Designing a minibinder against a DUF1850 protein from Oceanibaculum nanhaiense

The site on this DUF1850 domain-containing protein posed a mixed chemical problem. Aromatic side chains lay beside a glycine-rich loop, with arginines and acidic residues around them, so a binder had to cover greasy surface while accommodating charges and exposed backbone. Every structure and binding effect described here came from computation, and none was measured.

Target sequence: EGRAEISRFGTTGRAASAALFLLLLAGCAGTQDGNACIPRIGIYGHPDGTTLAAVETAPGGTFALYYIHSVALTPVVSRYRLEEDRIVQTAEEFDQHGFGLPYGADRPGERFELRDGRFLLHMHRAVGPLYVRVGAAYGNRLEAAGSLDLTQWGARRLELVPLPCG

Starting binder, 89 residues: MVELKVKVKNGFAIYELKGELGYELRVFSPFKKEEDIERVKEILLEVFEEAEKRLKEEGVDFEDALDELLKERLKKYGLLKGIHIQIEQ

Computed backbone of the complex, before any changes:
Amino acid sequence: EGRAEISRFGTTGRAASAALFLLLLAGCAGTQDGNACIPRIGIYGHPDGTTLAAVETAPGGTFALYYIHSVALTPVVSRYRLEEDRIVQTAEEFDQHGFGLPYGADRPGERFELRDGRFLLHMHRAVGPLYVRVGAAYGNRLEAAGSLDLTQWGARRLELVPLPCG
Amino acid sequence: MVELKVKVKNGFAIYELKGELGYELRVFSPFKKEEDIERVKEILLEVFEEAEKRLKEEGVDFEDALDELLKERLKKYGLLKGIHIQIEQ
């Protein structure tokens, strides 16, 4: 019990079921130690659902997808973060090809930046399921806590799924 | 019916397409001449509709069809340089 005692706490209702309870538990006790949980991304073949991998996110619950754009044939980086139990796209980076910044083309909440010959489009776009089309010509790679070659399993499509702590 | 909107900013045309099957496309395309904008608009409408048709009638993956058709048709008119395409579902 005793863990986070804490909260002892008397409740007024008598009834109390005690539990109590309670309480407690709310125990989000994992707050302190060096054993904090790192959320992961599950990687599954799509549509068959075959489990392929689970990888830890980078600090802040983040990861990135690196690939070659299938039409433009130039590198793209899509950046994401886990927020609660969903994946949010936070940026997309693509080659500027010598062109200037397309001011005003962005949606509300987006912002273009030019950096080192590439456009960086900042955003906050919740994605539903995240599906990745995979192929050797696209060179798909996931960068999270480590680097993972997404083409290694031969699947043409993958679903990436948040795996929350717990 | 596919909806298309175009904005023109600083030498870029930005096309947003929304179809009937849940796919949306956003295309960033530089242009040198205003005629390029109309050509890309026509191509995007045609290929989006055809990709939806192939998905609906034949089960062909929308992104695969879109990629094939866009590469073929934009290349034919020399309109691939600098293009960036975002597909959302």

A script chose the swaps, all of them in the binder. Each mutant was built on, and compared with, the best design up to that point, called the incumbent.

The first mutant combined p.Glu63Asp, p.Gly82Leu and p.His84Asn. Glu63 had rested against the target's Arg133, and Gly82 had grazed its His97 and Phe99. His84, on a binder strand, had lain against target Val76 and Phe94 and hydrogen-bonded to Glu92. The set was predicted to destabilize the complex severely. No reliable binding pose emerged, so lost histidine packing or crowding by leucine remained guesses.

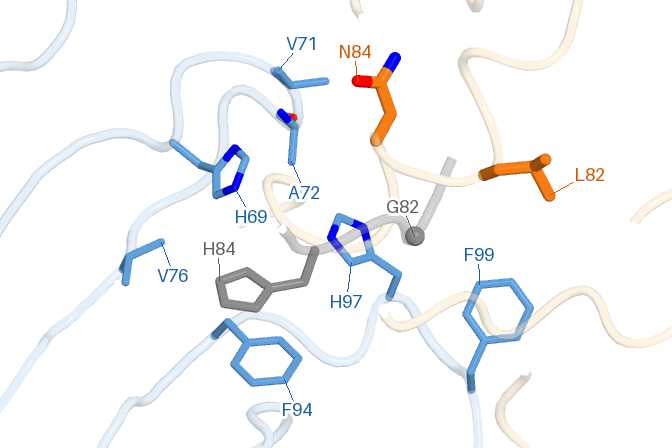
Swaps p.His84Asn and p.Gly82Leu laid onto the earlier pose near target Val76, Phe94, His97 and Phe99, with old side chains gray, new ones orange and target residues blue. The close-ups each come from a single predicted structure, whose polar contacts are dashed; the text goes by what most predictions agree on, which may be fewer bonds.

Next came p.Lys7Glu, p.Asp64Leu and p.Lys71Arg. Lys7 had no lasting partner, Asp64 formed salt bridges with target Arg133 and Arg157, and Lys71 touched target Val71 while hydrogen-bonding to the Ser70 backbone. This mutant was predicted to destabilize the complex. The binder shifted, with Arg71 keeping the backbone bond and Leu64 merely leaning on Arg133. Removing an acid from between arginines was a plausible cost.

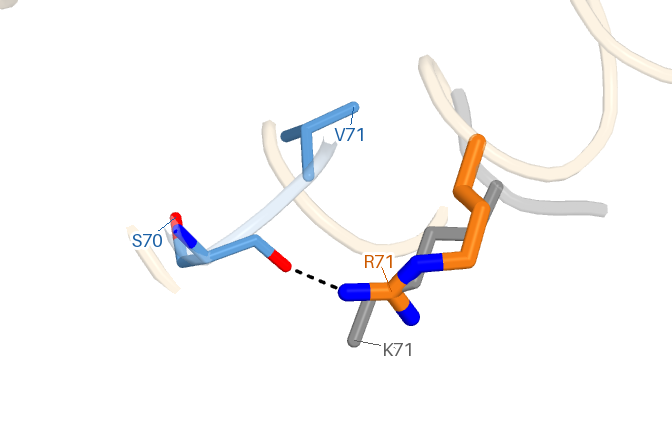
The p.Lys71Arg swap beside target Ser70 and Val71.

Another mutant joined p.Arg26His and p.Asp67Leu with p.His84Asn. Arg26 had paired with target Glu110 while lying against the like-charged Arg107. Asp67 had bonded to target Ser70 and Arg133, and His84 to Glu92. Strong destabilization was predicted, and the binder could not be placed with confidence. Losing charge pairs may have compounded the change at position 84.

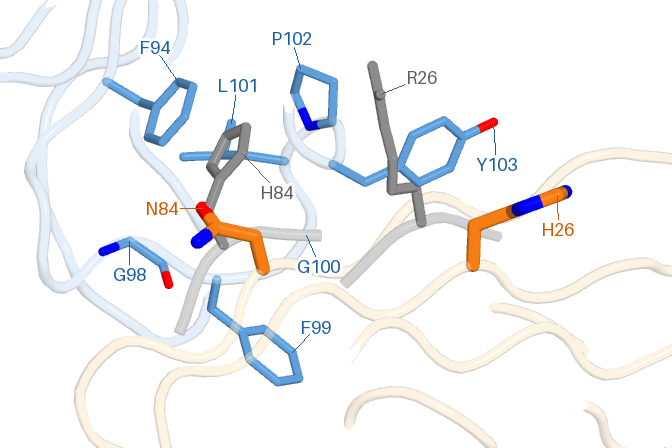
Swaps p.His84Asn and p.Arg26His, with target Phe94 and the loop from Gly98 to Tyr103.

The swaps p.Lys9Glu, p.Glu16Gln and p.Arg26Ser all fell on binder strands. Lys9 had touched target Gly104, Glu16 had skimmed Arg107, and Arg26 had bridged to Glu110. Together they were predicted to destabilize the complex greatly. Without a trustworthy pose the cause stayed open, although serine could not have replaced the arginine's salt bridge.

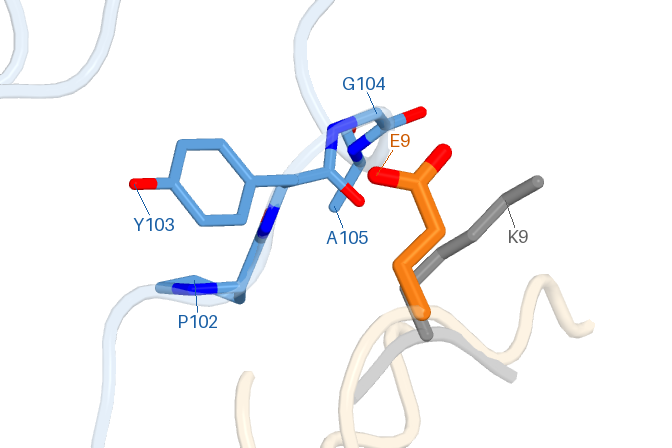
The p.Lys9Glu swap laid onto the earlier pose, by target Pro102, Tyr103, Gly104 and Ala105.

On its own, p.Pro30Gly replaced a loop proline that sat against target Phe99. It was predicted to stabilize the complex, and this mutant became the incumbent. Gly30 only brushed target Gly98 and Phe99, but binder Gly11 gained a backbone-to-backbone hydrogen bond with target Gly100, and binder Phe12 reached target Phe112. Some contacts went, including the bridge from binder Asp64 to target Arg157. Removing the rigid ring probably let neighboring parts of the binder settle against the target loop.

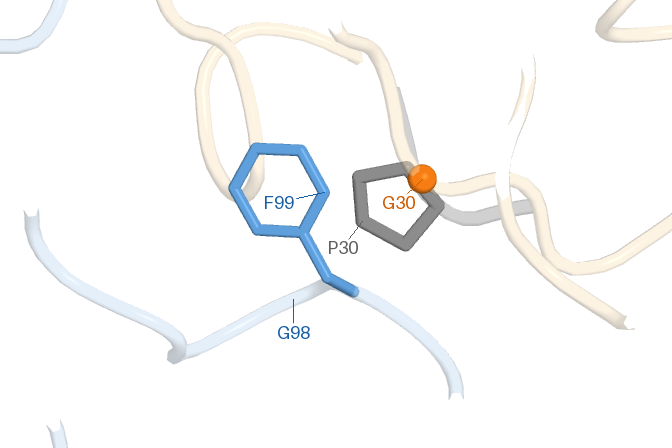
The p.Pro30Gly swap next to target Gly98 and Phe99.

On that background came p.Ile14Val, p.Leu80Asn and p.Glu88Leu. In the incumbent, Ile14 touched target Asp106, while Leu80 and Glu88 only just reached target Val71 and Arg125, respectively. The prediction was a more stable complex, so all three swaps were carried forward. Val14 now met target Ala105, Leu88 lay along Arg125, and Asn80 stayed peripheral. Binder Phe12 added contacts with target Leu101 and Ala105, and binder Arg26 bonded to the Ala105 backbone. The smaller valine may have let the loop nestle closer, and leucine could suit the hydrocarbon stem of an arginine, but no swap was tested separately.

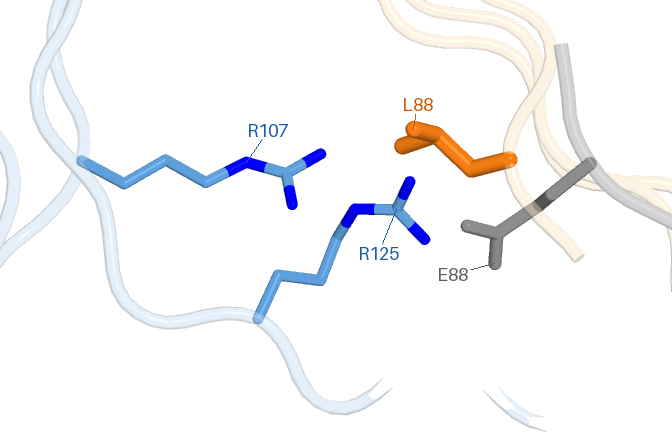
The p.Glu88Leu swap with target Arg107 and Arg125.

The following mutant carried p.Lys7Phe, p.Leu74Ala and p.Ile85Thr. Lys7 had hydrogen-bonded to the backbone of target Gly104, and Leu74 had grazed target Val71. Ile85, on a strand, had covered target His69 and Val71 and made a backbone hydrogen bond to His69. These swaps were predicted to destabilize the complex sharply. In a shifted pose, Phe7 lay on target Arg107, and Thr85 gained a bond to His69 but let go of Val71. The new polar contact apparently did not make up for the losses, which included contacts with target Ala105.

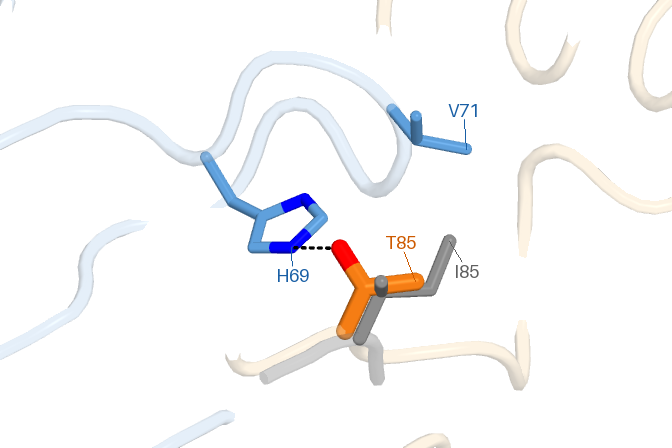
The p.Ile85Thr swap beside target His69 and Val71.

A single swap, p.Ile85Leu, put an isomer in place of the isoleucine covering target His69 and Val71. It was predicted to destabilize the complex. Leucine kept the same partners and the backbone bond, so the contacts did not explain the result. Isoleucine's branching close to the backbone, which suits strands, may have mattered.

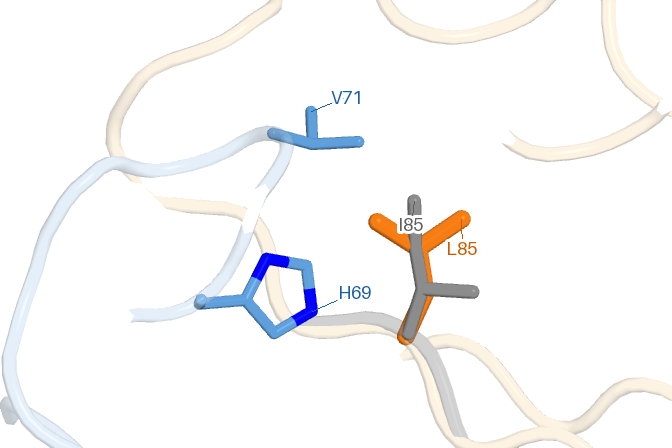
The p.Ile85Leu swap against target His69 and Val71.

Then p.Gly11Tyr, p.Asp67His and p.Leu74Val were tried together. Gly11 had bonded to the target's Gly100 backbone, Asp67 had engaged target Ser70 and Arg133, and Leu74 had been at the edge of target Val71. A much less stable complex was predicted. Tyr11 kept its backbone bond and Val74 made firmer contact, while His67 held its partners but lost the salt bridge. That missing charge, along with lost contacts to target Ala105, offered a likely explanation.

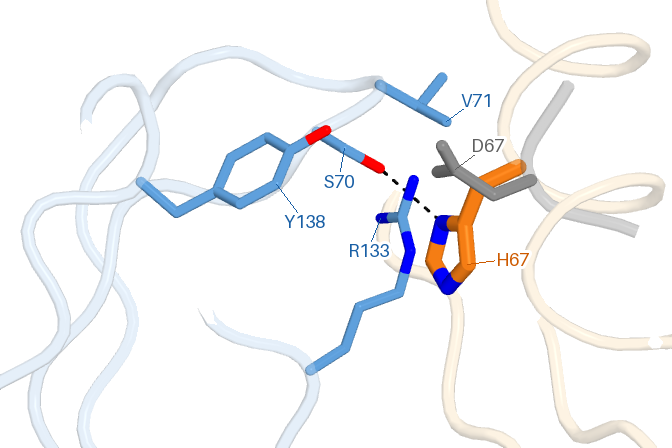
The p.Asp67His swap among target Ser70, Val71, Arg133 and Tyr138.

In the mutant with p.Phe28Val, p.Ser29Ala and p.Glu63Met, the original Phe28 had sat among target Phe94, Phe99, Phe112 and Leu121. Ser29 had skimmed target Phe99, and Glu63 had rested on Arg133. The combination was predicted to destabilize the complex heavily. Val28 reached only Phe94, Ala29 had no stable partner, and Met63 hardly met Arg133. Valine was probably too small to span the aromatic cluster.

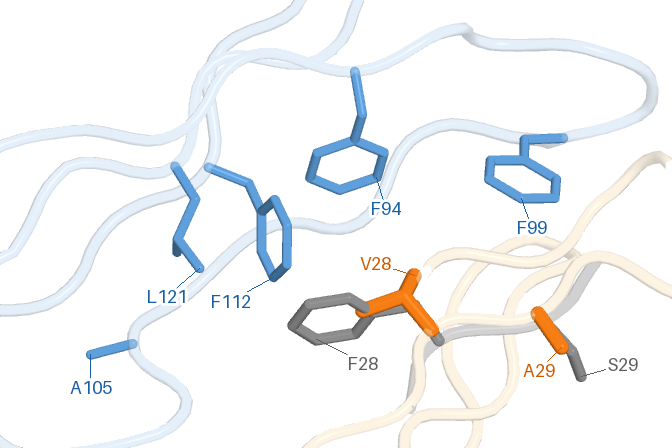
Swaps p.Phe28Val and p.Ser29Ala near target Phe94, Phe99, Phe112 and Leu121.

The next set was p.Lys81Tyr, p.Gly82Val and p.Ile85Ser. Lys81 had bonded to the backbone of target Ala72, Gly82 had lightly touched target His97 to Phe99, and Ile85 had covered His69 and Val71. The predicted effect on the complex was strongly destabilizing. Tyr81 and Val82 both reached target Phe99, while Ser85 hydrogen-bonded to His69 without packing there. Binder Gly11 also lost its bond to target Gly100. The added bulk may have disturbed that loop while serine left Val71 uncovered.

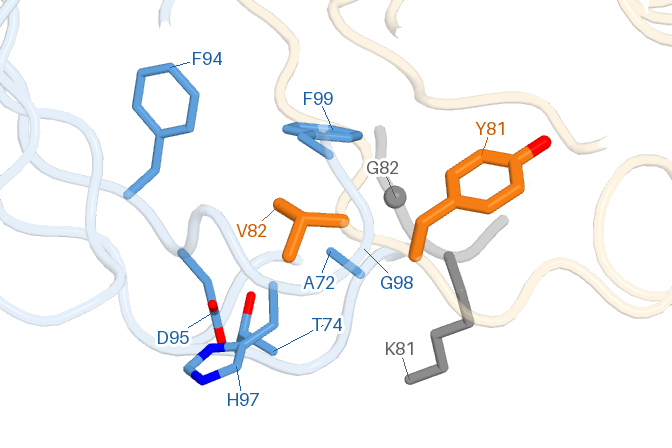
Swaps p.Gly82Val and p.Lys81Tyr by target Ala72, His97, Gly98 and Phe99.

With p.Phe28Lys, the only change was to the ring lying among target Phe94, Phe99, Phe112 and Leu121. This was predicted to destabilize the complex severely. Lys28 retained just Phe112, the pose moved, and binder Gly11 and Phe12 lost contacts with the target loop. A flexible, charged chain seemed a poor substitute in this greasy hollow, and the lone swap supported a role for position 28 in the earlier valine result.

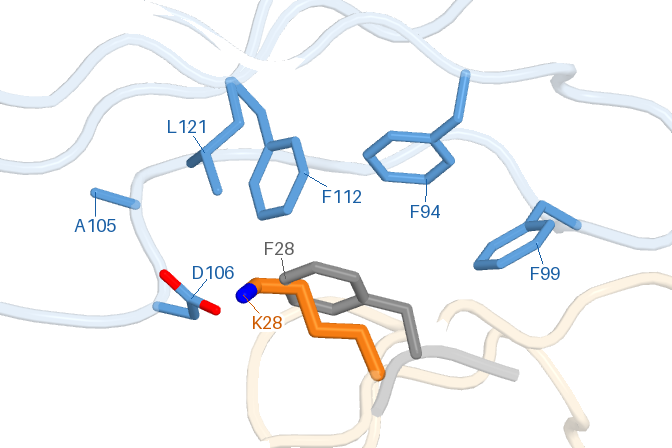
The p.Phe28Lys swap amid target Phe94, Phe99, Phe112 and Leu121.

The swap p.Ile85Phe set an aromatic ring where isoleucine had met target His69 and Val71. Predicted stability of the complex fell steeply. Phe85 still touched both, but its backbone bond to His69 was gone, as was the bond from binder Lys81 to target Ala72. The ring probably held the binder strand too far away. Taken with the other variants here, this suggested that shape mattered as well as hydrophobicity.

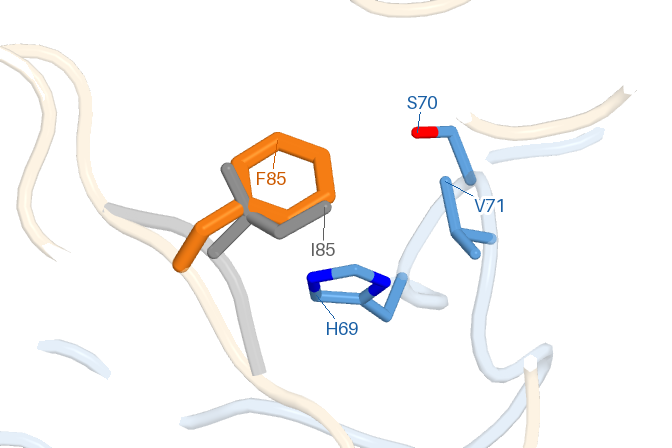
The p.Ile85Phe swap alongside target His69, Ser70 and Val71.

A further mutant brought together p.Lys7His, p.Val14Phe and p.Leu70Lys. Lys7 had bonded to target Gly104, Val14 had sat on target Ala105, and Leu70 had brushed target Val71. It was predicted to destabilize the complex greatly, and no convincing pose was found. Phenylalanine may have overfilled the space by Ala105, though the other swaps could not be excluded.

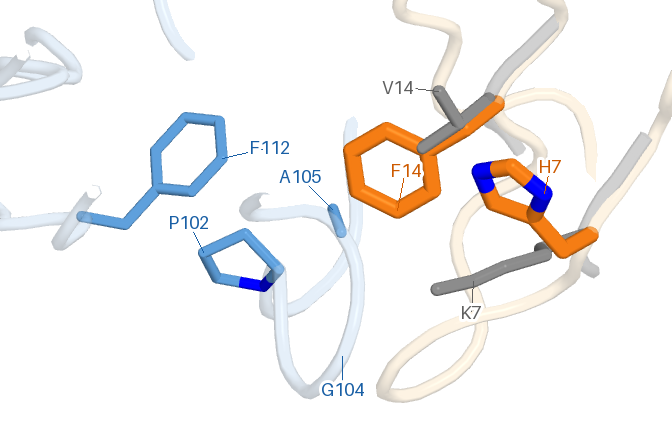
Swaps p.Val14Phe and p.Lys7His laid onto the earlier pose, near target Pro102, Gly104, Ala105 and Phe112.

After that came p.Arg26Gln, p.Ile83Phe and p.Leu88Tyr. Arg26 had engaged target Ala105, Arg107 and Glu110, Ile83 had grazed target Val71, Ala72 and Phe99, and Leu88 had lain along Arg125. The calculation pointed to a large destabilization of the complex. The binder moved, Gln26 and Tyr88 both hydrogen-bonded to Arg125, and Phe83 settled on Val71. As with histidine and serine at position 26, losing arginine's reach and charge was a plausible cause, but it was never isolated.

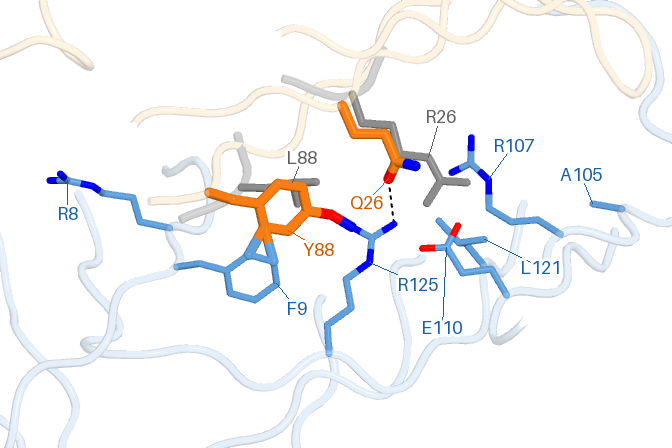
Swaps p.Arg26Gln and p.Leu88Tyr with target Ala105, Arg107, Glu110 and Arg125.

The lone swap p.Lys71Glu reversed the charge of a helix residue that rested on target Ser70. It was predicted to destabilize the complex. Glu71 scarcely reached target Ser70 and Val71, and farther away binder Phe12 and Val14 traded target Ala105 for Tyr103. Lysine's long chain may have helped seat the helix. No salt bridge was lost at this position, and the earlier mutant containing arginine here had also scored below its incumbent, so charge was not a clear explanation.

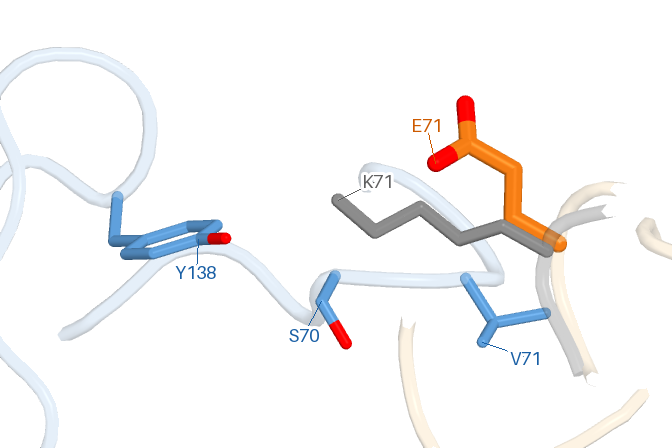
The p.Lys71Glu swap near target Ser70, Val71 and Tyr138.

Another combination was p.Phe12Val, p.Asp67Gln and p.His84Phe. Phe12 had nestled among target Phe99, Leu101, Pro102, Ala105, Phe112 and Phe119. Asp67 had bonded to target Ser70 and Arg133, and His84 to Glu92. The complex was predicted to be far less stable. Val12 kept only Pro102, Gln67 made a hydrogen bond to Arg133 in place of the salt bridge, and Phe84 packed well but could not bond to Glu92. Emptying the pocket around position 12 probably contributed.

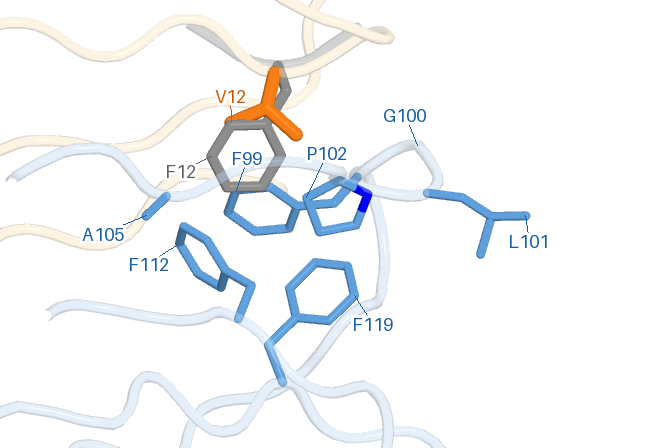
The p.Phe12Val swap among target Phe99, Leu101, Pro102, Ala105, Phe112 and Phe119.

The swaps p.Phe12Tyr, p.Leu70Ala and p.Leu88Asn changed that same pocket-filling ring, along with leucines that had grazed target Val71 and lain on target Arg125. They were predicted to destabilize the complex strongly. Tyr12 bonded to the target's Asp106 backbone and kept Pro102 and Phe112, but lost its other partners. Ala70 stayed marginal, and Asn88 barely reached Arg125. The hydroxyl may have drawn the ring out of position, although the lost leucine packing could also have counted.

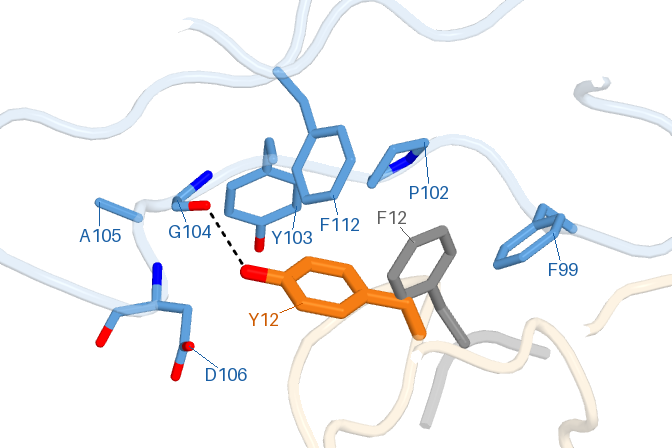
The p.Phe12Tyr swap by target Phe99, Pro102, Asp106 and Phe112.

The best design overall therefore carried p.Ile14Val, p.Pro30Gly, p.Leu80Asn and p.Glu88Leu. It was predicted to form a far more stable complex than the starting binder, with a confidently modelled interface.

Final sequence: MVELKVKVKNGFAVYELKGELGYELRVFSGFKKEEDIERVKEILLEVFEEAEKRLKEEGVDFEDALDELLKERLKKYGLNKGIHIQILQ

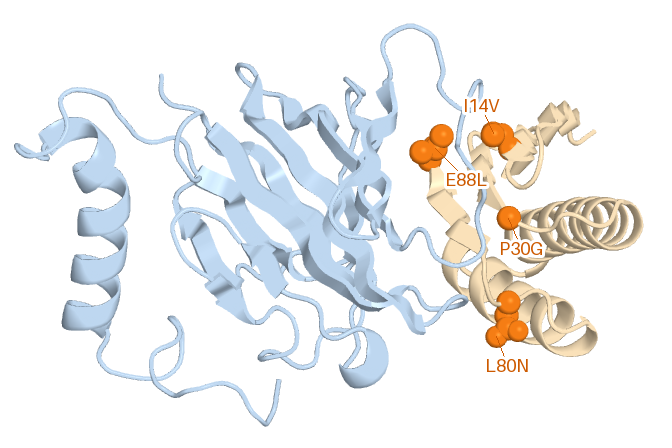
The whole final complex, with the target pale blue, the binder pale orange and side chains that differ from the start shown as orange spheres.

The predictions favored a binder anchored by phenylalanines at positions 12 and 28, filling the target's hydrophobic surface around Phe94, Phe99, Phe112, Phe119 and Leu121. They also favored isoleucine at 85, covering target His69 and Val71 while leaving room for a backbone hydrogen bond. Glycine was preferred to proline at 30, apparently helping binder Gly11 meet the target loop, and lysine to glutamate at 71. Single swaps supported the choices at 28, 30, 71 and 85.

The remaining preferences rested on combined swaps and were less certain, including that for Phe12. In the binder they were a compact Val14 against target Ala105, Leu88 along target Arg125, His84 bonded to target Glu92, Arg26 reaching target Glu110, and acids at 64 and 67 facing the target's Arg133 and Arg157 patch. The predictions argued against shrinking the aromatic anchors or making them polar, removing those charge pairs, and putting a bulky or polar side chain at 85. New hydrogen bonds were generally poor compensation for lost packing.